Mutating a minibinder against a DUF4168 domain-containing protein

The target is a DUF4168 domain-containing protein from Cyanophyceae.

Target sequence: MAAPIDRPDADISSIAPPSNSALRPDTNNIPSEKVTQFVNVYLQVVALIERREGELQATETESESLRIQRDIETAAIALIETAGLTRQEYLQLLSLANVDPEFGEQVATLIQETAS

Starting binder sequence: QQQQQQAIAAFFSFLRLLRKSDSKDVRRLYIRATGILILFILFRDNPEDIIELFEDMYPSVLEMLEEHGDEISEEAKEAIEQAFEVAYEALKQ

Predicted structure:
Amino acid sequence: MAAPIDRPDADISSIAPPSNSALRPDTNNIPSEKVTQFVNVYLQVVALIERREGELQATETESESLRIQRDIETAAIALIETAGLTRQEYLQLLSLANVDPEFGEQVATLIQETAS
Amino acid sequence: QQQQQQAIAAFFSFLRLLRKSDSKDVRRLYIRATGILILFILFRDNPEDIIELFEDMYPSVLEMLEEHGDEISEEAKEAIEQAFEVAYEALKQ
Repeated sequence: MAAPIDRPDADISSIAPPSNSALRPDTNNIPSEKVTQFVNVYLQVVALIERREGELQATETESESLRIQRDIETAAIALIETAGLTRQEYLQLLSLANVDPEFGEQVATLIQETAS
Repeated sequence: QQQQQQAIAAFFSFLRLLRKSDSKDVRRLYIRATGILILFILFRDNPEDIIELFEDMYPSVLEMLEEHGDEISEEAKEAIEQAFEVAYEALKQ
């Protein structure tokens, strides 16, 4: 049973995350269900940012722009958490999709299949 | 300040161009460009970790623009390169 959160065959399941490694998840242990959750919420976050494009472009000051960006961040964190991911897990997977060629290709394939 | 708004506009224009392409290579460029936009807009509270990711991603984006951006005008390439530079400078603050 290669189940879910337990990871009973993995010696690393009991390892406390070091602070400098918090943004680099273990690439060999990412369940495909979590990858799918990441891809789905990634697309929702991109859509959220795109829906707020007009507001971002209409700002007259940096303070106004930052306020809108913080509003988008709050909504994005809510989407991420609703999808079953923590903010840190999402950032780790986002960074991995962009720096690891094999994971990046897996994500790109799922995005194509999901966005149809 | 005005450069940052122009960078955001350039990112959105670039993403619209990438969405029109069926090319697998352009689609991977889309993922990298949106990843940088997300980092620039959403996760600025953690600049040290994000700066490292940006530094890893940026040369790859430039390489992909040179190798696979035949469908992208030179004006659009220049605009997005400027947008990446503005985003990078903003993260270093």

All structures and effects described here come from computation, and none has been measured by experiment.

Q: The starting binder is the first template, the best design so far against which a mutant is judged. Its Leu53, in helix 3, rests against target Ser95. Could mutating Leu53 to Gln boost binding?

A: No, it is predicted to reduce binding, and the mutant has no reliable placement on the target. A polar amide may be a poor substitute for leucine in the packing of this helix.

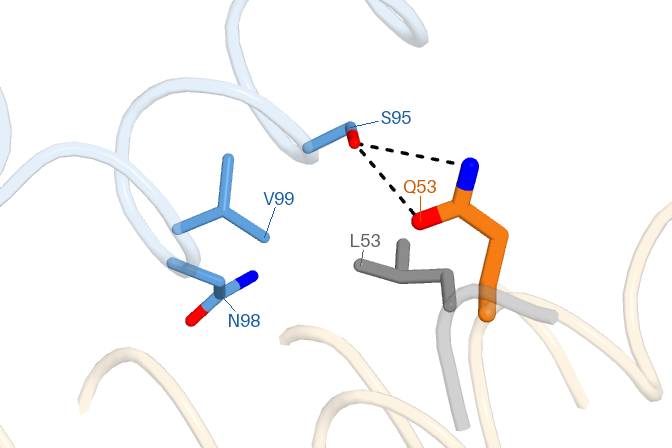
Leu53 to Gln near target Ser95, Asn98 and Val99, with the old side chain gray, the new one orange and target residues blue. Dashes in these pictures mark polar contacts in a single prediction; only those that persist from model to model count as bonds in the text.

Q: Binder Phe12, in helix 1, lies across target Ile49, Glu50, Glu53 and Leu56. Does the Phe12 to Ala mutant bind more tightly than the template?

A: No, predicted binding is weaker, with no well-defined complex. A methyl group probably cannot cover the broad patch that the ring spans.

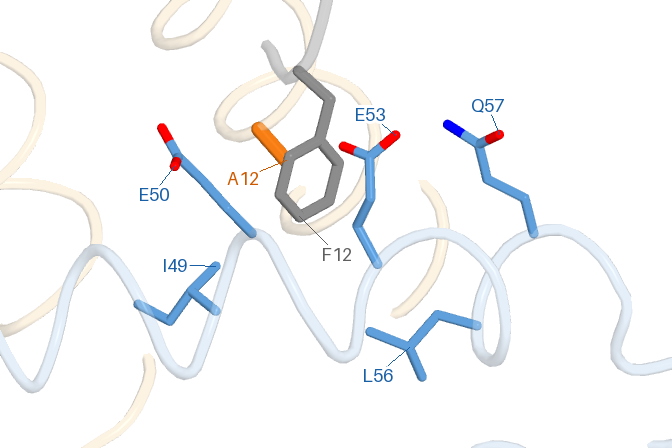
Phe12 to Ala beside target Ile49, Glu50, Glu53 and Leu56.

Q: Binder Ile41, in helix 2, sits against target Gln69. Does Ile41 to Tyr weaken or strengthen binding?

A: It is expected to weaken it, and how the mutant would dock is uncertain. The long, rigid phenol may not fit a space suited to a compact, branched side chain.

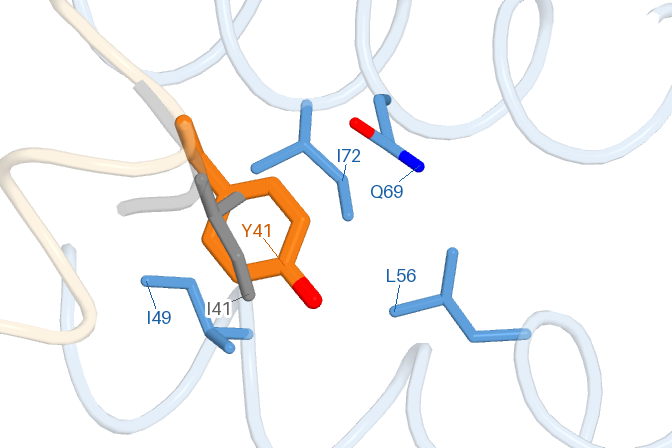
Ile41 to Tyr among target Ile49, Leu56, Gln69 and Ile72.

Q: Binder Leu42, also in helix 2, nestles against target Ile49, Ile72 and Glu73. Can you tell whether Leu42 to Tyr improves affinity?

A: Predicted affinity drops, and no trustworthy binding arrangement emerges. The position is already closely surrounded, so a larger ring plausibly crowds the target helices.

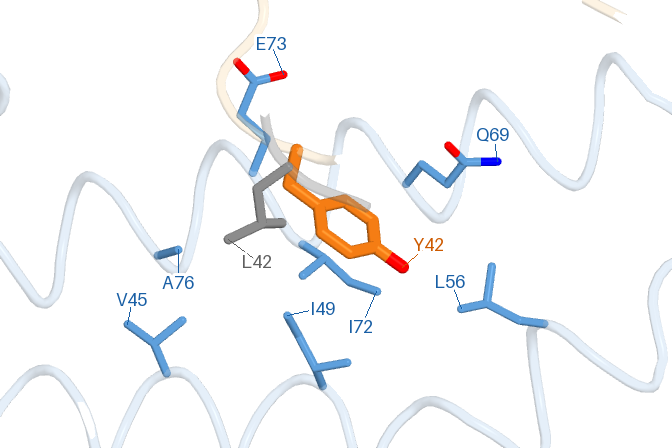
Leu42 to Tyr among target Ile49, Ile72, Glu73 and Ala76.

Q: Binder Tyr30, in helix 2, only grazes target Tyr42, Val46 and Glu50. Could Tyr30 to Phe boost binding?

A: No, modelled binding stays level, so the template is kept. Phe30 still brushes target Tyr42 and Val46, and elsewhere binder Asp45 gains a salt bridge with target Arg70. The lost hydroxyl seems to contribute little.

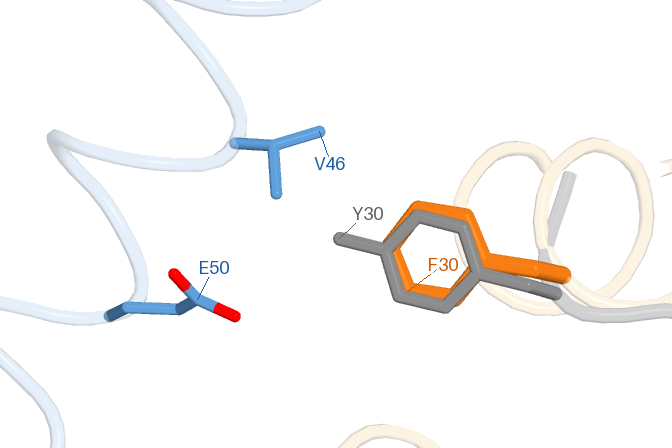
Tyr30 to Phe near target Val46 and Glu50.

Q: Binder Ile41 leans on target Gln69 from helix 2. Does the Ile41 to Pro mutant bind more tightly than the template?

A: No, computed binding is weaker, and the mutant finds no dependable position. Proline lacks the backbone NH that helices use for hydrogen bonding, so it may distort the helix as well as remove isoleucine's packing.

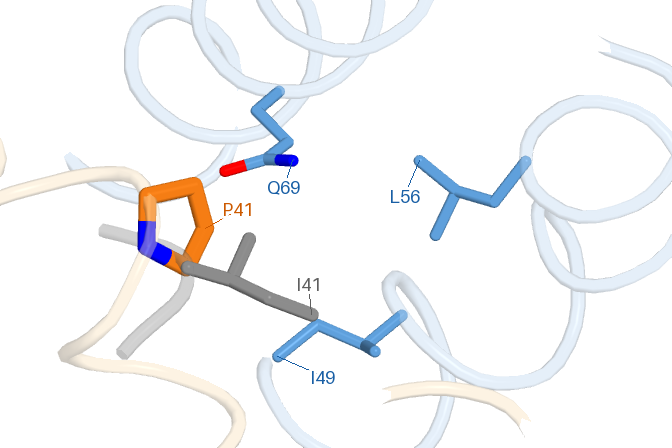
Ile41 to Pro, laid onto the template's pose, near target Ile49, Leu56 and Gln69.

Q: Binder Gln1, at the N-terminal tip, touches target Glu62. Does Gln1 to Trp weaken or strengthen binding?

A: Neither; predicted binding is steady, and the mutation is not kept. Trp1 spreads over target Glu60, Thr61 and Glu62, while binder Arg27 picks up target Ala108 and binder Thr34 packs against target Tyr42. Extra contact from an exposed, probably mobile terminus seems to be worth little.

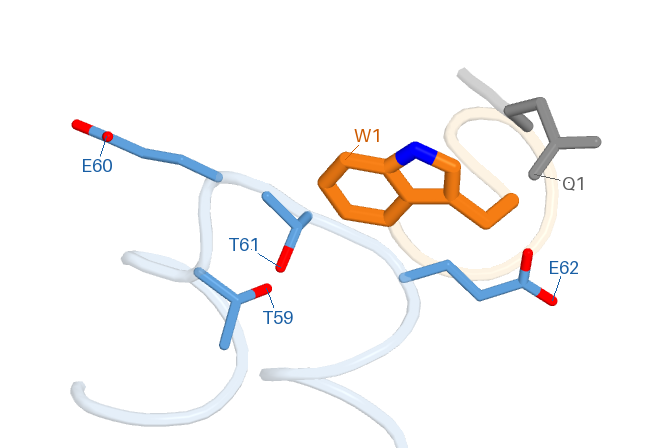
Gln1 to Trp beside target Glu60, Thr61 and Glu62, with the old binder laid onto the new pose.

Q: Binder Asp45, in the loop after helix 2, sits close to the like charge of target Glu73. Would you say Asp45 to Ser improves affinity?

A: No, predicted affinity drops, and the bound arrangement becomes uncertain. Removing the charge is apparently not enough. Serine may be too short to reach a partner, or may support the loop less well.

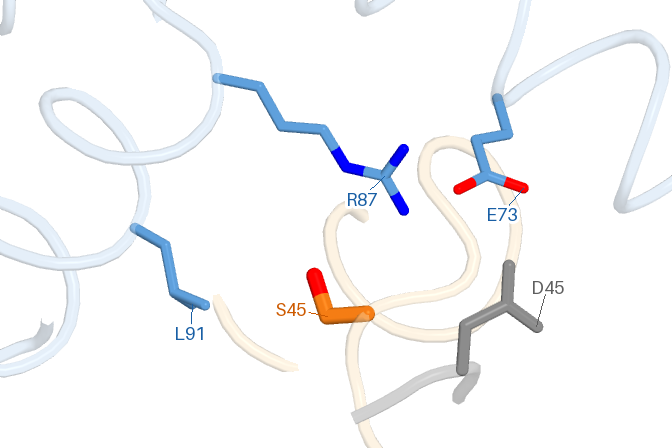
Asp45 to Ser, laid onto the template's pose, near target Glu73, Arg87 and Leu91.

Q: Binder Arg27, early in helix 2, rests on target Gln112. Could Arg27 to His boost binding?

A: No, binding is expected to stay level, and the template stands. His27 meets the same glutamine, which suggests that this contact needs neither arginine's length nor its full charge.

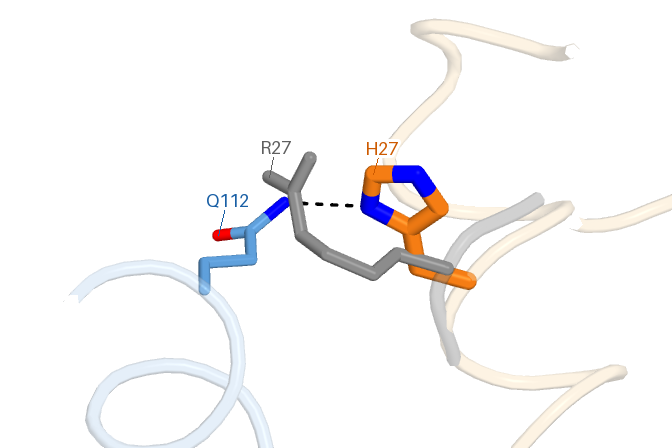
Arg27 to His beside target Gln112.

Q: Binder Arg19, in helix 1, forms a salt bridge with target Glu50. Does the Arg19 to Met mutant bind more tightly than the template?

A: No, predicted binding is weaker, with no convincing docked structure. Methionine is long but uncharged, so the lost salt bridge is the likely cause.

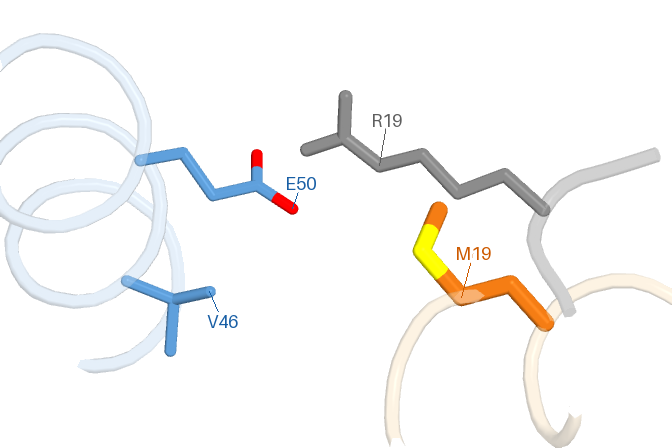
Arg19 to Met near target Val46 and Glu50.

Q: Binder Arg28, in helix 2, lies against target Glu105. Does Arg28 to Ile weaken or strengthen binding?

A: Neither; modelled binding holds steady, so the template is unchanged. Ile28 also lies against that glutamate. The arginine makes no salt bridge in the template, which may be why its charge is dispensable.

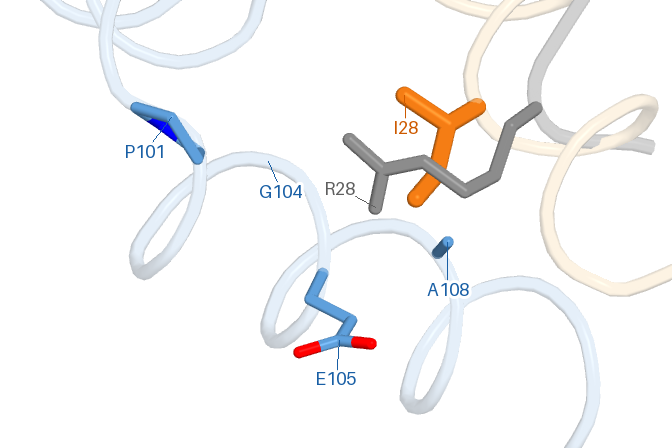
Arg28 to Ile near target Pro101, Gly104, Glu105 and Ala108.

Q: Binder Leu37, in helix 2, makes only glancing contact with target Ile49. Can you tell whether Leu37 to Ser improves affinity?

A: Computed affinity drops, and the mutant cannot be placed with any certainty. So light a contact does not explain this. Leucine may support the binder's own fold, and serine is also a poorer helix former.

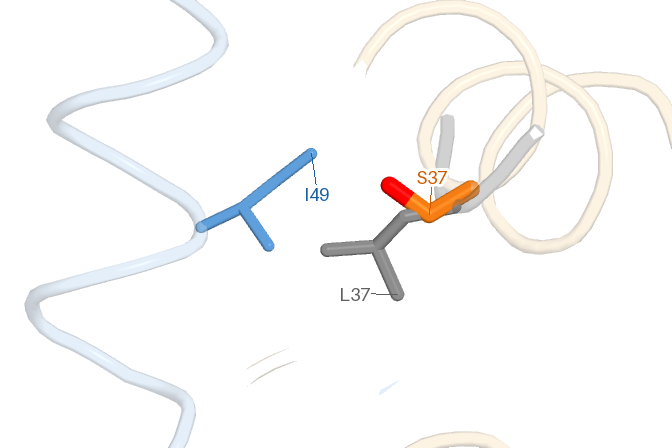
Leu37 to Ser near target Ile49.

Q: The ring of binder Phe12 covers target Ile49, Glu50, Glu53 and Leu56. Could Phe12 to Asp boost binding?

A: No, it is predicted to reduce binding, leaving no reliable complex. As with alanine, the large nonpolar surface is gone, and aspartate probably adds repulsion from the target's glutamates.

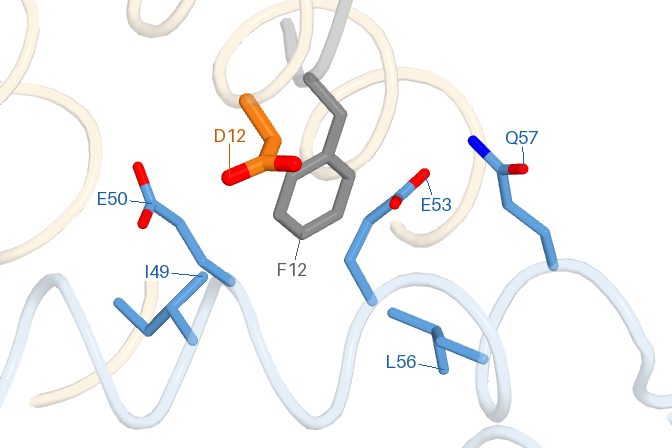
Phe12 to Asp beside target Ile49, Glu50, Glu53 and Leu56.

Q: In the binder's loop, Asp45 faces the negative charge of target Glu73. Does the Asp45 to Asn mutant bind more tightly than the template?

A: Yes, it is predicted to bind more tightly, and it becomes the template. Asn45 hydrogen bonds to target Glu73, although binder Gln1, Leu39 and Phe43 lose contact with target Glu62, Leu94 and Tyr90, respectively. The amide likely turns repulsion into attraction while preserving aspartate's size and shape, which serine does not.

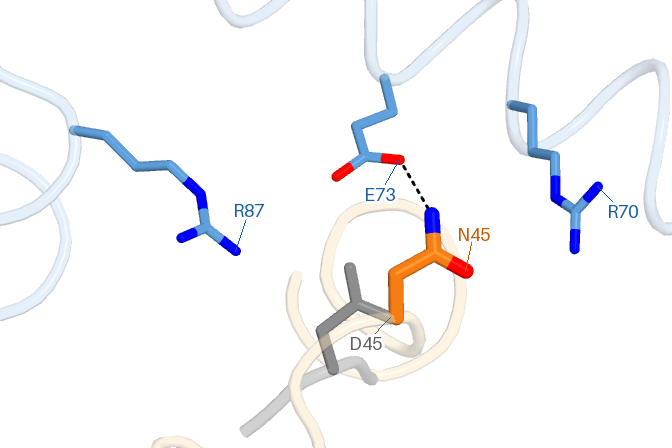
Asp45 to Asn among target Arg70, Glu73 and Arg87.

Q: Binder Gln5, in helix 1, hydrogen bonds to target Thr59 and to the backbone of target Leu56. Does Gln5 to Arg weaken or strengthen binding?

A: Neither; predicted binding is steady, and Gln5 stays. Arg5 bonds to the backbone of target Thr59 and lies along target Glu60, Thr61 and Ser65. It seems to trade one set of surface contacts for another of similar value.

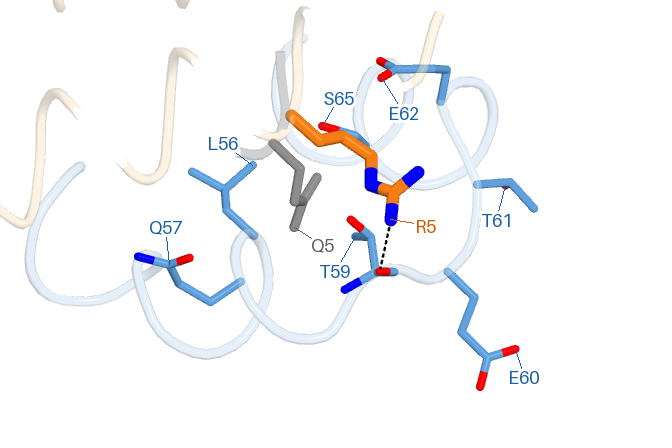
Gln5 to Arg near target Leu56, Thr59, Glu60, Thr61 and Ser65.

Q: In the current template, binder Ile41 still contacts target Gln69. Would you say Ile41 to Met improves affinity?

A: No, modelled affinity drops. Met41 turns to target Ile49 instead, binder Leu42 loses its own contact with that residue, and binder Leu39 regains target Leu94. Together with tyrosine and proline, this suggests that the site prefers isoleucine's branched shape, and that being nonpolar is not enough.

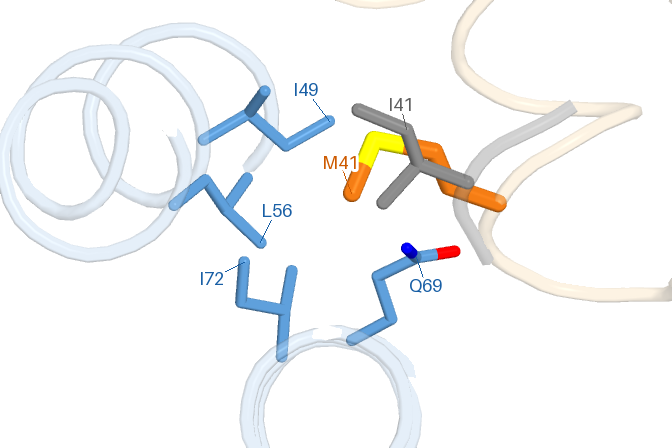
Ile41 to Met among target Ile49, Leu56, Gln69 and Ile72.

Q: Binder Leu42 is wedged against target Ile49, Ile72 and Glu73. Could Leu42 to Val boost binding?

A: Yes, it is predicted to boost binding greatly, and this mutant, which retains Asn45, is the new template. Val42 keeps target Ile49 and Glu73 but lets go of Ile72. Nearby, binder Ile41 reaches target Leu56, binder Phe43 regains target Tyr90, and binder Arg44 forms a salt bridge with target Glu62. A smaller side chain probably lets this whole segment settle in, consistent with the loss seen for bulky tyrosine.

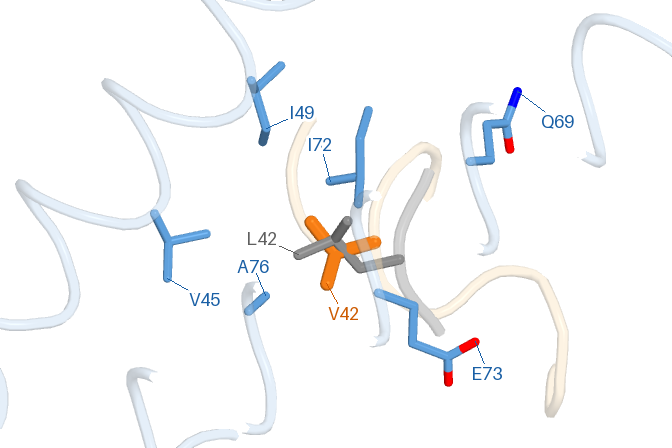
Leu42 to Val among target Ile49, Ile72, Glu73 and Ala76.

Q: Binder Arg32, in helix 2, rests on target Asn98 and hydrogen bonds to its backbone. Does the Arg32 to Lys mutant bind more tightly than the template?

A: Yes, predicted binding is far tighter, and Lys32 joins Val42 and Asn45 in the template. Lys32 keeps both interactions and adds a hydrogen bond from its own backbone to target Asn98, while binder Thr34 gains contact with target Val46. The slimmer side chain may let the helix sit closer, though these modest changes only partly explain so large a gain.

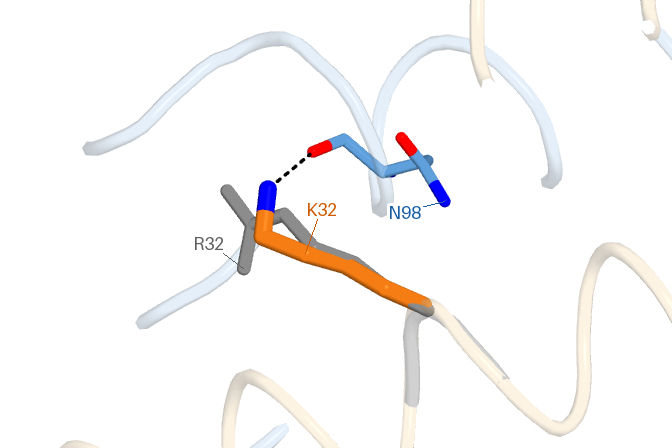
Arg32 to Lys beside target Asn98.

Q: Binder Phe40, in helix 2, just skims target Gln69. Does Phe40 to Asn weaken or strengthen binding?

A: It is predicted to weaken it severely, so Phe40 stays. Asn40 has no lasting contact with the target. Binder Ile41 and Val42 both lose target Ile49, and binder Gln5 loses a bond to the backbone of target Gln57. A new salt bridge from binder Arg28 to target Glu105 and contact between binder Val42 and target Ala76 do not compensate. The ring may brace the binder internally, holding its neighbors in position.

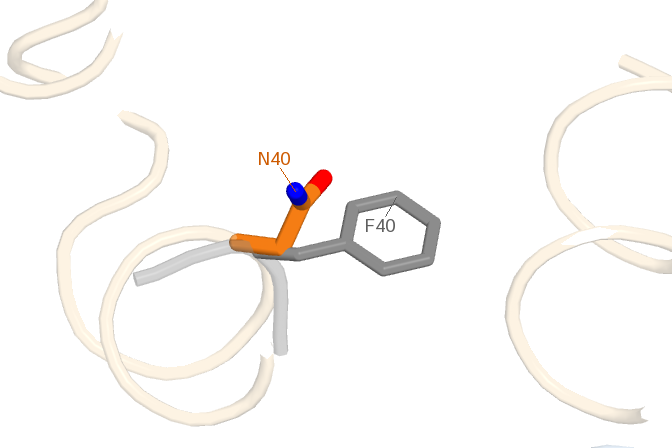
Phe40 to Asn, with no target residue close enough to be drawn.

The best design overall carries Arg32 to Lys, Leu42 to Val and Asp45 to Asn. It is predicted to bind far better than the starting binder, and its interface is modelled with confidence.

Final binder sequence: QQQQQQAIAAFFSFLRLLRKSDSKDVRRLYIKATGILILFIVFRNNPEDIIELFEDMYPSVLEMLEEHGDEISEEAKEAIEQAFEVAYEALKQ

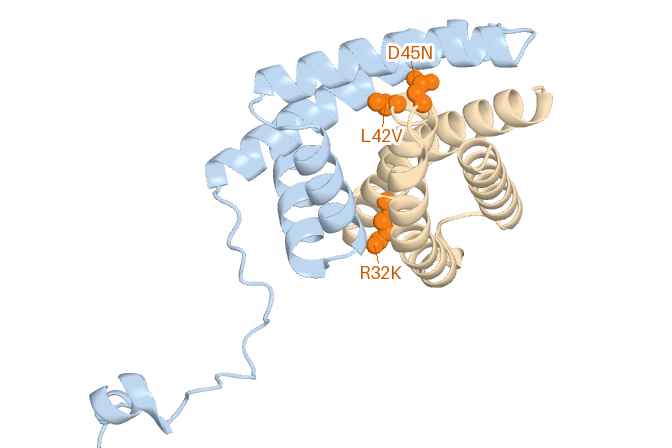
The final complex, with the target pale blue, the binder pale orange and the side chains that differ from the start as orange spheres.

The predictions favor a binder that fits helix 2 closely against the target's nonpolar surface. Around target Ile49 and Ile72, that means branched Ile at binder position 41 and the smaller Val at 42. In the final model, binder Ile31 also covers target Ala97, Val107, Ala108 and Ile111, binder Ile38 meets target Tyr42, Val45 and Leu94, and binder Phe43 meets target Arg87, Tyr90 and Leu91, though these positions are untested. From helix 1, a large nonpolar ring at 12 is favored over target Ile49, Glu50 and Glu53.

Among polar contacts, the predictions favor a positive charge at binder position 19 for target Glu50, Lys at 32 for target Asn98, and a neutral amide at 45 for target Glu73. Salt bridges from binder Arg16 to target Glu53 and from binder Arg44 to target Glu62 accompany these.

They disfavor small or acidic residues at binder position 12, Tyr, Pro or Met at 41, extra bulk at 42, and Asp or Ser at 45. Polar replacements for binder Leu37, Phe40 and Leu53 also fare badly, even where direct contact is light. The mutations tried at binder positions 1, 5, 27, 28 and 30 leave predicted binding about the same, so adding contacts at the margins appears to matter less than the fit at the center.